Biochemist: The site on this response regulatory domain-containing protein, from candidate division NC10, mixes greasy side chains with small polar groups and charges. How does a minibinder cover the first while satisfying the rest?

The target sequence is: MSEGKESVRKKVLIIDDEEDLCLLAAHALTMDRTDLEVISARDGQMGIQRARAEQPAAIILDVMMPKMDGYEVCRRLKADPTTRDIPVVMLTASSDSQLSKKAFDAGAVACLTKPYQRGTLVNCVDMALASGERARRRLA

The starting binder is: MSFEEQFKEILNKYPISEETKQAILFNLAPLIYILEFDDEPPTEEEIEAFERFALSQFPEHKEAIEEIFATIRKAVQ

Backbone model:
Amino acid sequence: MSEGKESVRKKVLIIDDEEDLCLLAAHALTMDRTDLEVISARDGQMGIQRARAEQPAAIILDVMMPKMDGYEVCRRLKADPTTRDIPVVMLTASSDSQLSKKAFDAGAVACLTKPYQRGTLVNCVDMALASGERARRRLA
Amino acid sequence: MSFEEQFKEILNKYPISEETKQAILFNLAPLIYILEFDDEPPTEEEIEAFERFALSQFPEHKEAIEEIFATIRKAVQ
């Protein structure tokens, strides 16, 4: 019986209006990390709601979304005490250092340029998860 | 000398554009915060996670990044 294998999977929330990109990122993450559950939201408002409700261990957040862009989503997550300590990785279309600065100013822990290699995404999420675990220890 | 200043000095030893130096420092910002301000030093597990990400994001600057992480490991021993 599998009673001795029970563990709570860490949730990773992907906020991206393109369903195919959500599925690709989810596949990449779960191929290498069987301890992850990936959940998604297709717009910024739903993403904020799911972050509050589901309390993911990390958020992968696309910058370019209609209505509410990823920078605004990140700022709102960081302004809310219930979600401010959730590490946010932002995905951008450009490797410009100005976009990295903008993501960092909004509160992201990392900024990744699309298209990205699967291994880079996994390493980025690993780093983000470690950062979030440290922050949660301080709240305890 | 702060860790940020030490890392800048390391990066200045290599043929790396100013834009890329800043991108590398942004990549390391959460770890720099831990080193400078957190009560607990980073664990080896945390250091390895940061190193893997930095190397994967800046593979063409492997030598500079490895020197930074050697400095970090020496400091936390």
């Amino acid at each position: 019986m599998s009673e001795g294998k029970e563990s709570v999977r860490k949730k990773v929330l992907i906020i991206d209006d393109e369903e195919d990109l959500c599925l690709l990122a989810a596949h990449a993450l779960t191929m290498d990390r069987t301890d992850l559950e990936v959940i998604s939201a297709r717009d910024g408002q739903m993403g904020i709601q799911r972050a509050r409700a589901e309390q993911p261990a990390a958020i992968i957040l696309d910058v370019m979304m209609p209505k509410m862009d990823g920078y605004e989503v990140c700022r709102r997550l960081k302004a809310d005490p219930t979600t401010r300590d959730i590490p946010v990785v932002m995905l951008t279309a450009s490797s410009d250092s100005q976009l990295s600065k903008k993501a960092f100013d909004a509160g992201a822990v990392a900024c990744l340029t699309k298209p990205y290699q699967r291994g880079t995404l996994v390493n980025c999420v690993d780093m983000a998860l470690a950062s979030g675990e440290r922050a949660r220890r301080r709240l305890a | 000398m702060s860790f940020e200043e030490q890392f800048k000095e390391i990066l200045n030893k290599y043929p790396i554009s100013e834009e890329t130096k800043q991108a590398i420092l942004f990549n390391l910002a959460p770890l720099i915060y831990i080193l400078e301000f957190d009560d607990e030093p980073p664990t080896e597990e945390e250091i390895e996670a940061f190193e893997r990400f930095a190397l994967s994001q800046f593979p063409e600057h492997k030598e500079a990044i490895e020197e930074i992480f050697a400095t970090i490991r020496k400091a936390v021993q």

Structural biologist: We can compare each mutant with the template, meaning the best design so far. All structures and binding effects here come from computation rather than measurement.

Biochemist: What happens with asparagine in place of the binder's Phe53?

Structural biologist: The modelled interaction gets weaker. From helix 3, phenylalanine lies against the target's Ala110, Thr120, Asn123, Cys124 and Met127. Asparagine loses Ala110 and Thr120, and binder Gln57 loses its hydrogen bond to the backbone of target Cys111. A small amide probably covers this patch poorly.

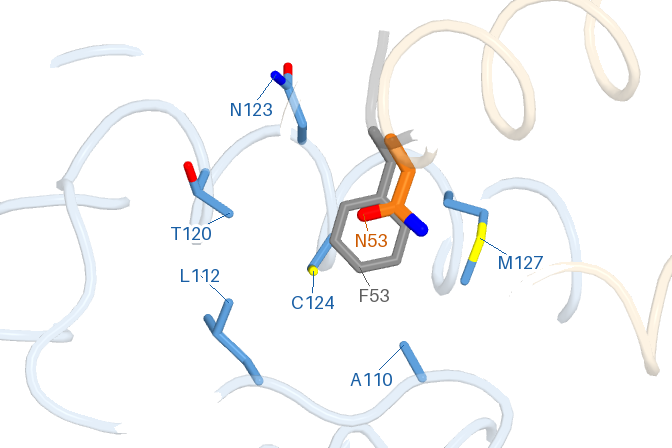
Asparagine in place of Phe53, near Ala110, Thr120 and Met127, with the old side chain gray, the new one orange and target residues blue. Dashes in these pictures mark polar contacts in a single prediction; the description keeps to bonds found in a majority of the models.

Biochemist: And leucine in place of Phe50?

Structural biologist: Predicted affinity is lower. Either side chain reaches from helix 3 to the target's Met127, so the contacts don't explain the drop. An aromatic ring may suit methionine's sulfur better.

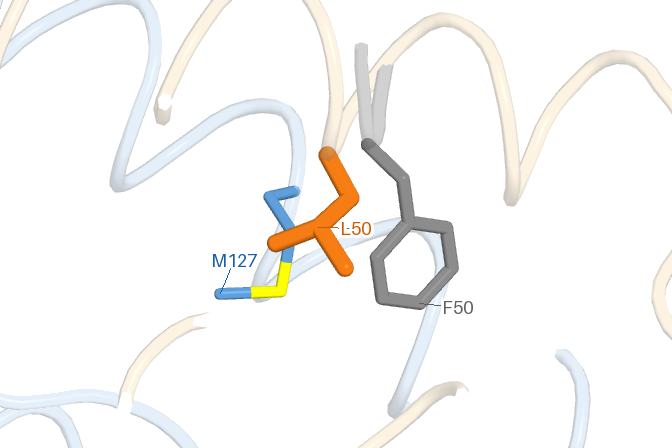
Leucine in place of Phe50, beside target Met127.

Biochemist: What about aspartate in place of Glu46, together with glutamine in place of Phe53?

Structural biologist: That mutant scores below the template, and it docks differently. Position 46, in helix 3, trades a salt bridge with target Arg134 for a hydrogen bond to Asn123. Gln53 abandons the ring's patch and hydrogen-bonds to the target's Cys111 and Thr113. The new polar contacts apparently don't repay the losses.

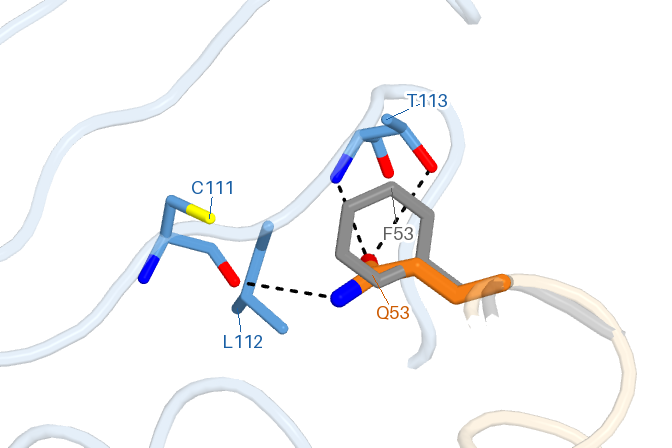
Glutamine in place of Phe53, with the old binder laid onto the new pose, near target Cys111, Leu112 and Thr113.

Biochemist: And aspartate in place of Glu46 alone?

Structural biologist: It is predicted to impair binding, although the salt bridge to target Arg134 survives. Perhaps the shorter side chain makes it with poorer geometry, but the contacts don't settle that.

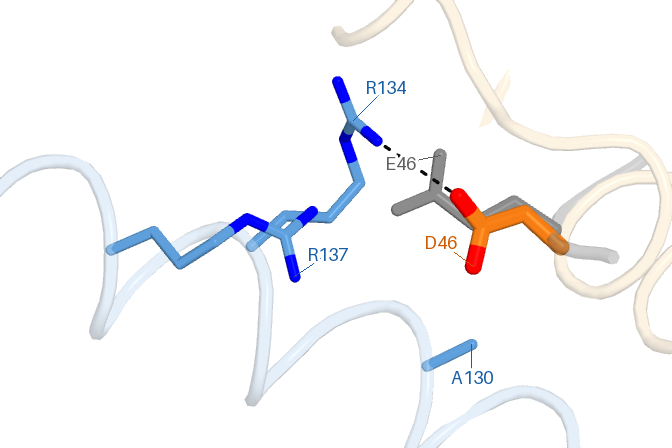
Aspartate in place of Glu46, near target Ala130, Arg134 and Arg137.

Biochemist: Suppose we have asparagine in place of Asp38 and isoleucine in place of Glu46.

Structural biologist: Predicted affinity is far lower, and the binder can't be placed reliably. In the template, the loop residue Asp38 pairs with the target's Arg134 and Arg138, and Glu46 also pairs with Arg134. Removing both charges plausibly undoes that anchor, though I can't divide the blame.

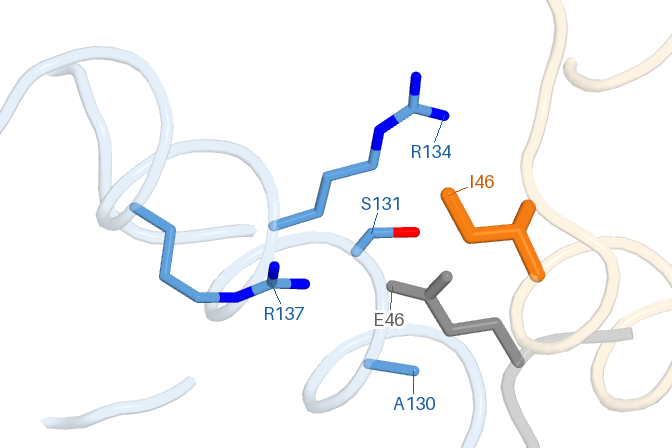
Isoleucine in place of Glu46, near target Ser131, Arg134 and Arg137.

Biochemist: How does glycine in place of Phe26 fare?

Structural biologist: The modelled interaction weakens. This helix 2 ring rests against the target's Ser100, Lys101 and Phe104, whereas glycine only grazes Phe104. Lost surface is the likely cause, and glycine may also loosen the helix.

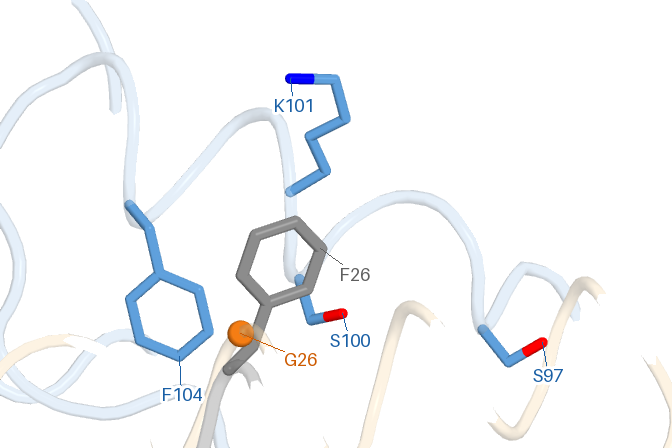
Glycine in place of Phe26, near target Ser100, Lys101 and Phe104.

Biochemist: Lysine in place of Ala49?

Structural biologist: Predicted affinity is about the same, so alanine stays. This helix 3 position exchanges contact with target Met127 for contact with Asp126, while binder Ala29 slips off target Phe104. Any benefit from approaching an acid may be offset by those losses.

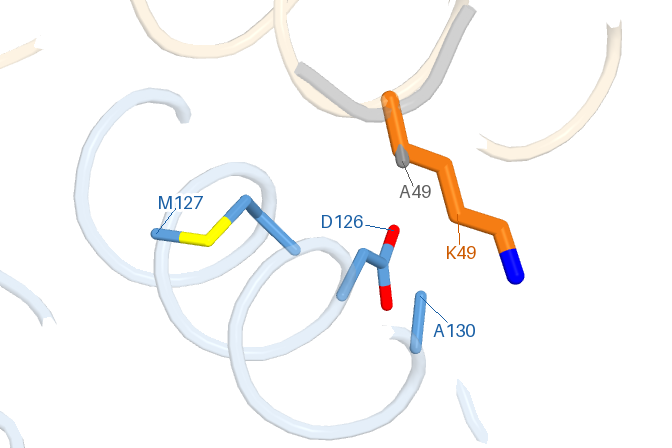
Lysine in place of Ala49, near target Asp126, Met127 and Ala130.

Biochemist: What of glycine in place of Phe50, with tyrosine in place of Phe53?

Structural biologist: Together they score below the template. Tyr53 keeps much of the old patch, exchanging target Thr120 for Leu112, but Gly50 hardly reaches Met127, and binder Gln57 loses its bond to target Cys111. The missing ring is a reasonable suspect, although either mutation could contribute.

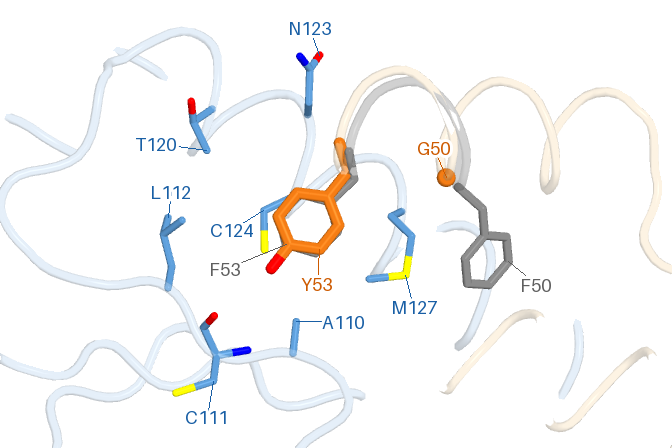
Tyrosine in place of Phe53 and glycine in place of Phe50, near target Ala110, Leu112 and Met127.

Biochemist: And glutamate in place of Pro41, with glutamine in place of Phe53?

Structural biologist: The modelled interaction gets much weaker, and the binder sits differently. The backbone of Pro41, in the loop, hydrogen-bonds to target Arg134, but Glu41 finds no lasting partner. Gln53 moves to the target's Leu112 and Thr113. Disturbing both regions at once may explain the size of the drop.

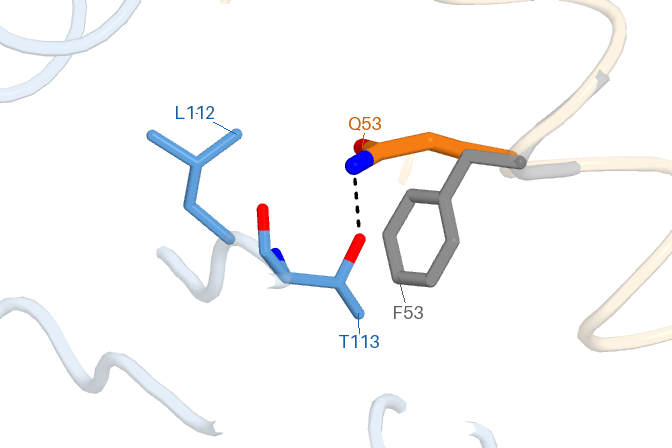
Glutamine in place of Phe53, with the old binder laid onto the new pose, near target Leu112 and Thr113.

Biochemist: What does tyrosine in place of Phe50 do?

Structural biologist: It is predicted to improve binding, and this mutant becomes the template. The ring still meets target Met127, consistent with an aromatic preference. Elsewhere, binder Asn27 gains contact with target Ala110 and a hydrogen bond to the Cys111 backbone, while binder Glu19 eases away from target Ser97. The hydroxyl has no evident partner, so the benefit may be indirect.

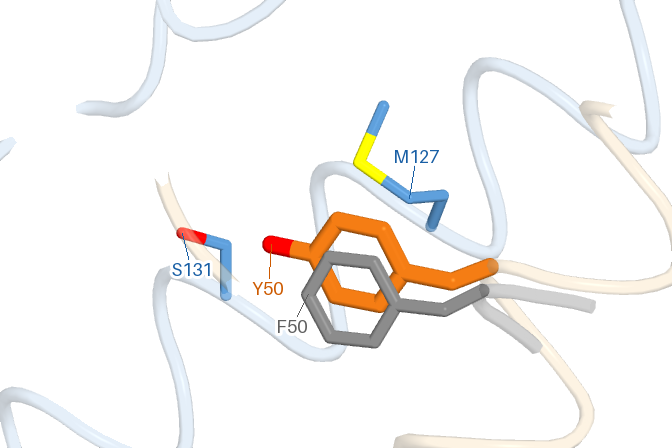
Tyrosine in place of Phe50, near target Met127 and Ser131.

Biochemist: Then leucine in place of Asn27?

Structural biologist: That scores far below the new template. This helix 2 position loses both target Ala110 and the bond to Cys111, and leucine makes no stable contact instead. The side chains are similar in size, which suggests that the target's strand backbone needs a polar partner here.

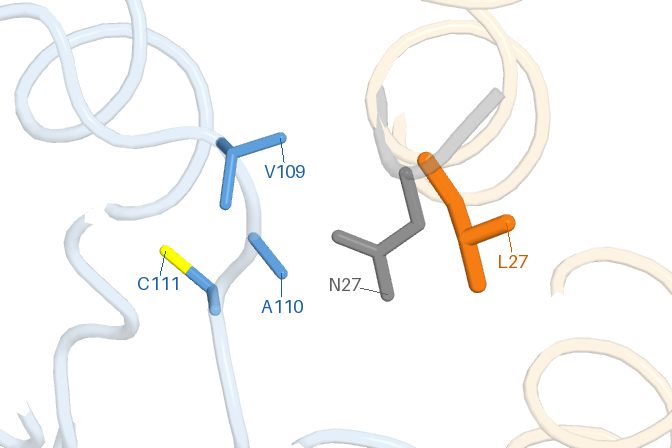
Leucine in place of Asn27, near target Val109, Ala110 and Cys111.

Biochemist: How about methionine in place of Ala23?

Structural biologist: The modelled interaction gets stronger, so Met23 joins Tyr50 in the template. Alanine makes no consistent contact from helix 2, whereas methionine reaches the target's Leu99 and Cys111. Binder Phe26 also picks up target Val109. The long, flexible side chain probably fills unused space.

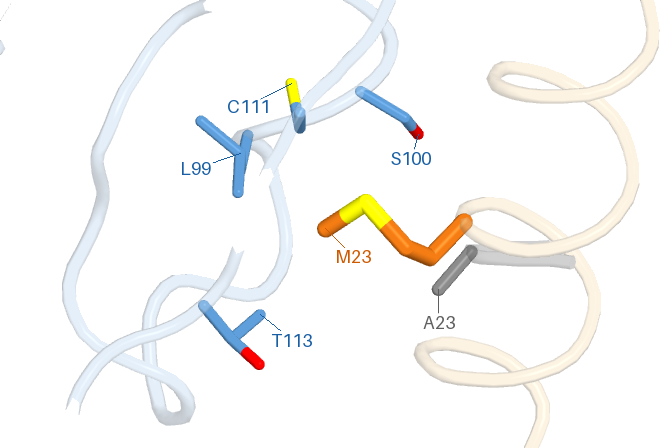
Methionine in place of Ala23, near target Leu99, Cys111 and Thr113.

Biochemist: And aspartate in place of Glu19, with alanine in place of Pro30?

Structural biologist: Predicted affinity is higher, and both helix 2 mutations are carried forward. Glu19 only brushes target Ser97, but Asp19 nestles against Ser95, Asp96 and Ser97, hydrogen-bonding to the side chain and backbone of Ser97 despite the like charge on Asp96. Position 30 just skims target Val109 and Ser131 either way, though alanine may make a more regular helix. Neither mutation can take sole credit.

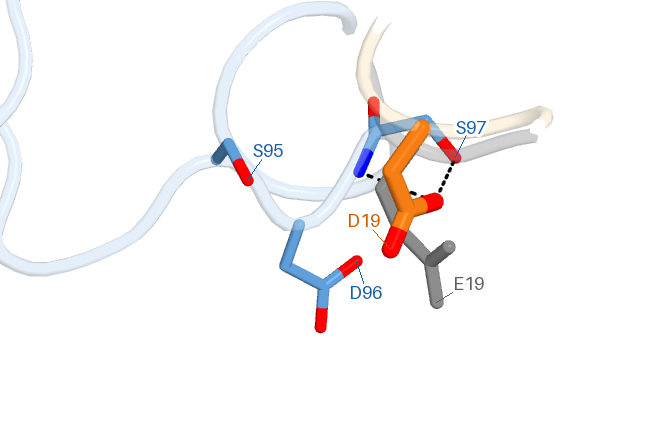
Aspartate in place of Glu19, near target Ser95, Asp96 and Ser97.

Biochemist: What happens with glutamate in place of Ala49?

Structural biologist: It is predicted to impair binding. Alanine's close contact with target Met127 gives way to glancing ones, and binder Arg52 loses its salt bridge to target Asp126. Since lysine is tolerated here, negative charge near Asp126 seems a likelier problem than size.

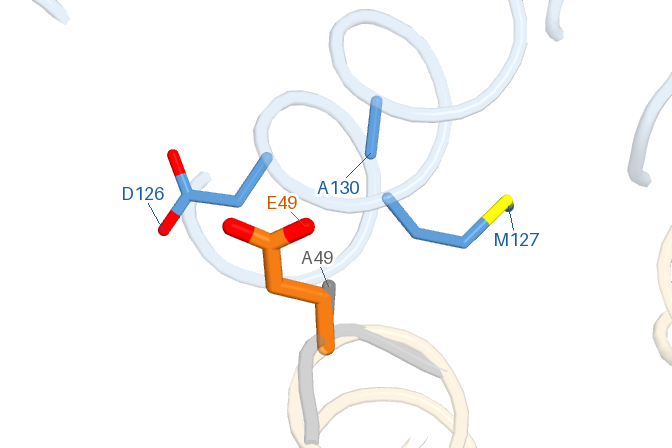
Glutamate in place of Ala49, near target Asp126, Met127 and Ala130.

Biochemist: Tyrosine in place of Ile34?

Structural biologist: It scores about level with the template, which is retained. Both side chains lean from helix 2 onto target Arg134, so the ring seems to add little. Binder Arg52 loses its bridge to Asp126 here too, suggesting that this loss alone needn't be costly.

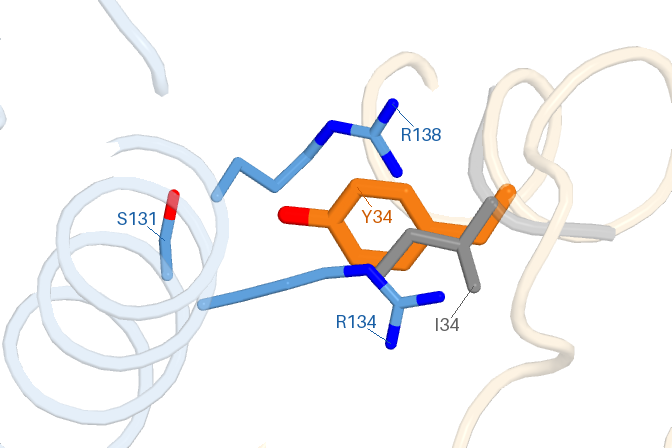
Tyrosine in place of Ile34, near target Ser131, Arg134 and Arg138.

Biochemist: And asparagine in place of Ile34?

Structural biologist: The modelled interaction is essentially unchanged, and isoleucine stays. Asparagine keeps the contact with target Arg134 and adds a hydrogen bond to Arg138, which may merely replace bonds to water.

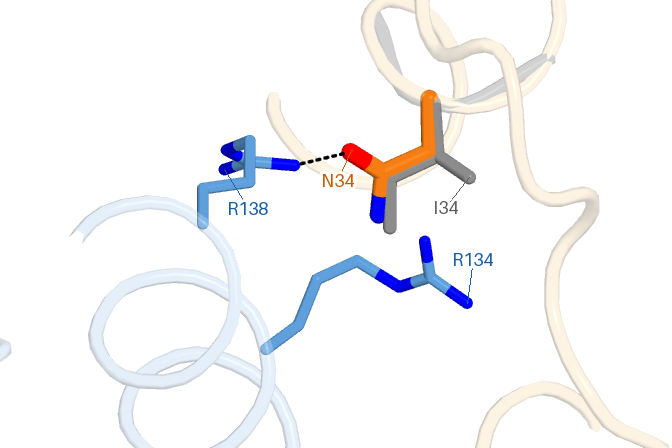
Asparagine in place of Ile34, near target Arg134 and Arg138.

Biochemist: Which design comes out best overall?

Structural biologist: The one carrying Asp19, Met23, Ala30 and Tyr50, whose predicted affinity is far higher than the starting binder's. Its interface is modelled confidently, with Met23 now lying against the target's Ser95 and Thr113.

Its sequence is: MSFEEQFKEILNKYPISEDTKQMILFNLAALIYILEFDDEPPTEEEIEAYERFALSQFPEHKEAIEEIFATIRKAVQ

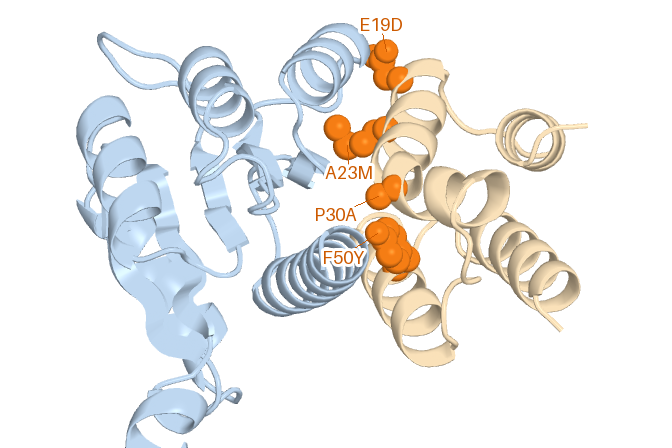
The whole final complex, with the target pale blue, the binder pale orange and side chains that differ from the start as orange spheres.

Biochemist: So what does this target want from a binder?

Structural biologist: The predictions favor aromatic rings on the binder: Phe26 against target Phe104, Tyr50 against Met127, and Phe53 across the helix face from Thr120 to Met127. They also favor a long nonpolar side chain at binder position 23 and an amide at 27 to meet the target's Cys111 backbone. Acids at 38 and 46 appear to anchor the target's arginines, with glutamate preferred at 46, and Asp19 with Ala30 is favored as a pair.

Binder position 34 looks tolerant, and 49 accepts alanine or lysine. The predictions argue against replacing the rings with smaller side chains, putting leucine at 27, neutralizing both anchoring acids, or setting glutamate at 49 beside the target's Asp126.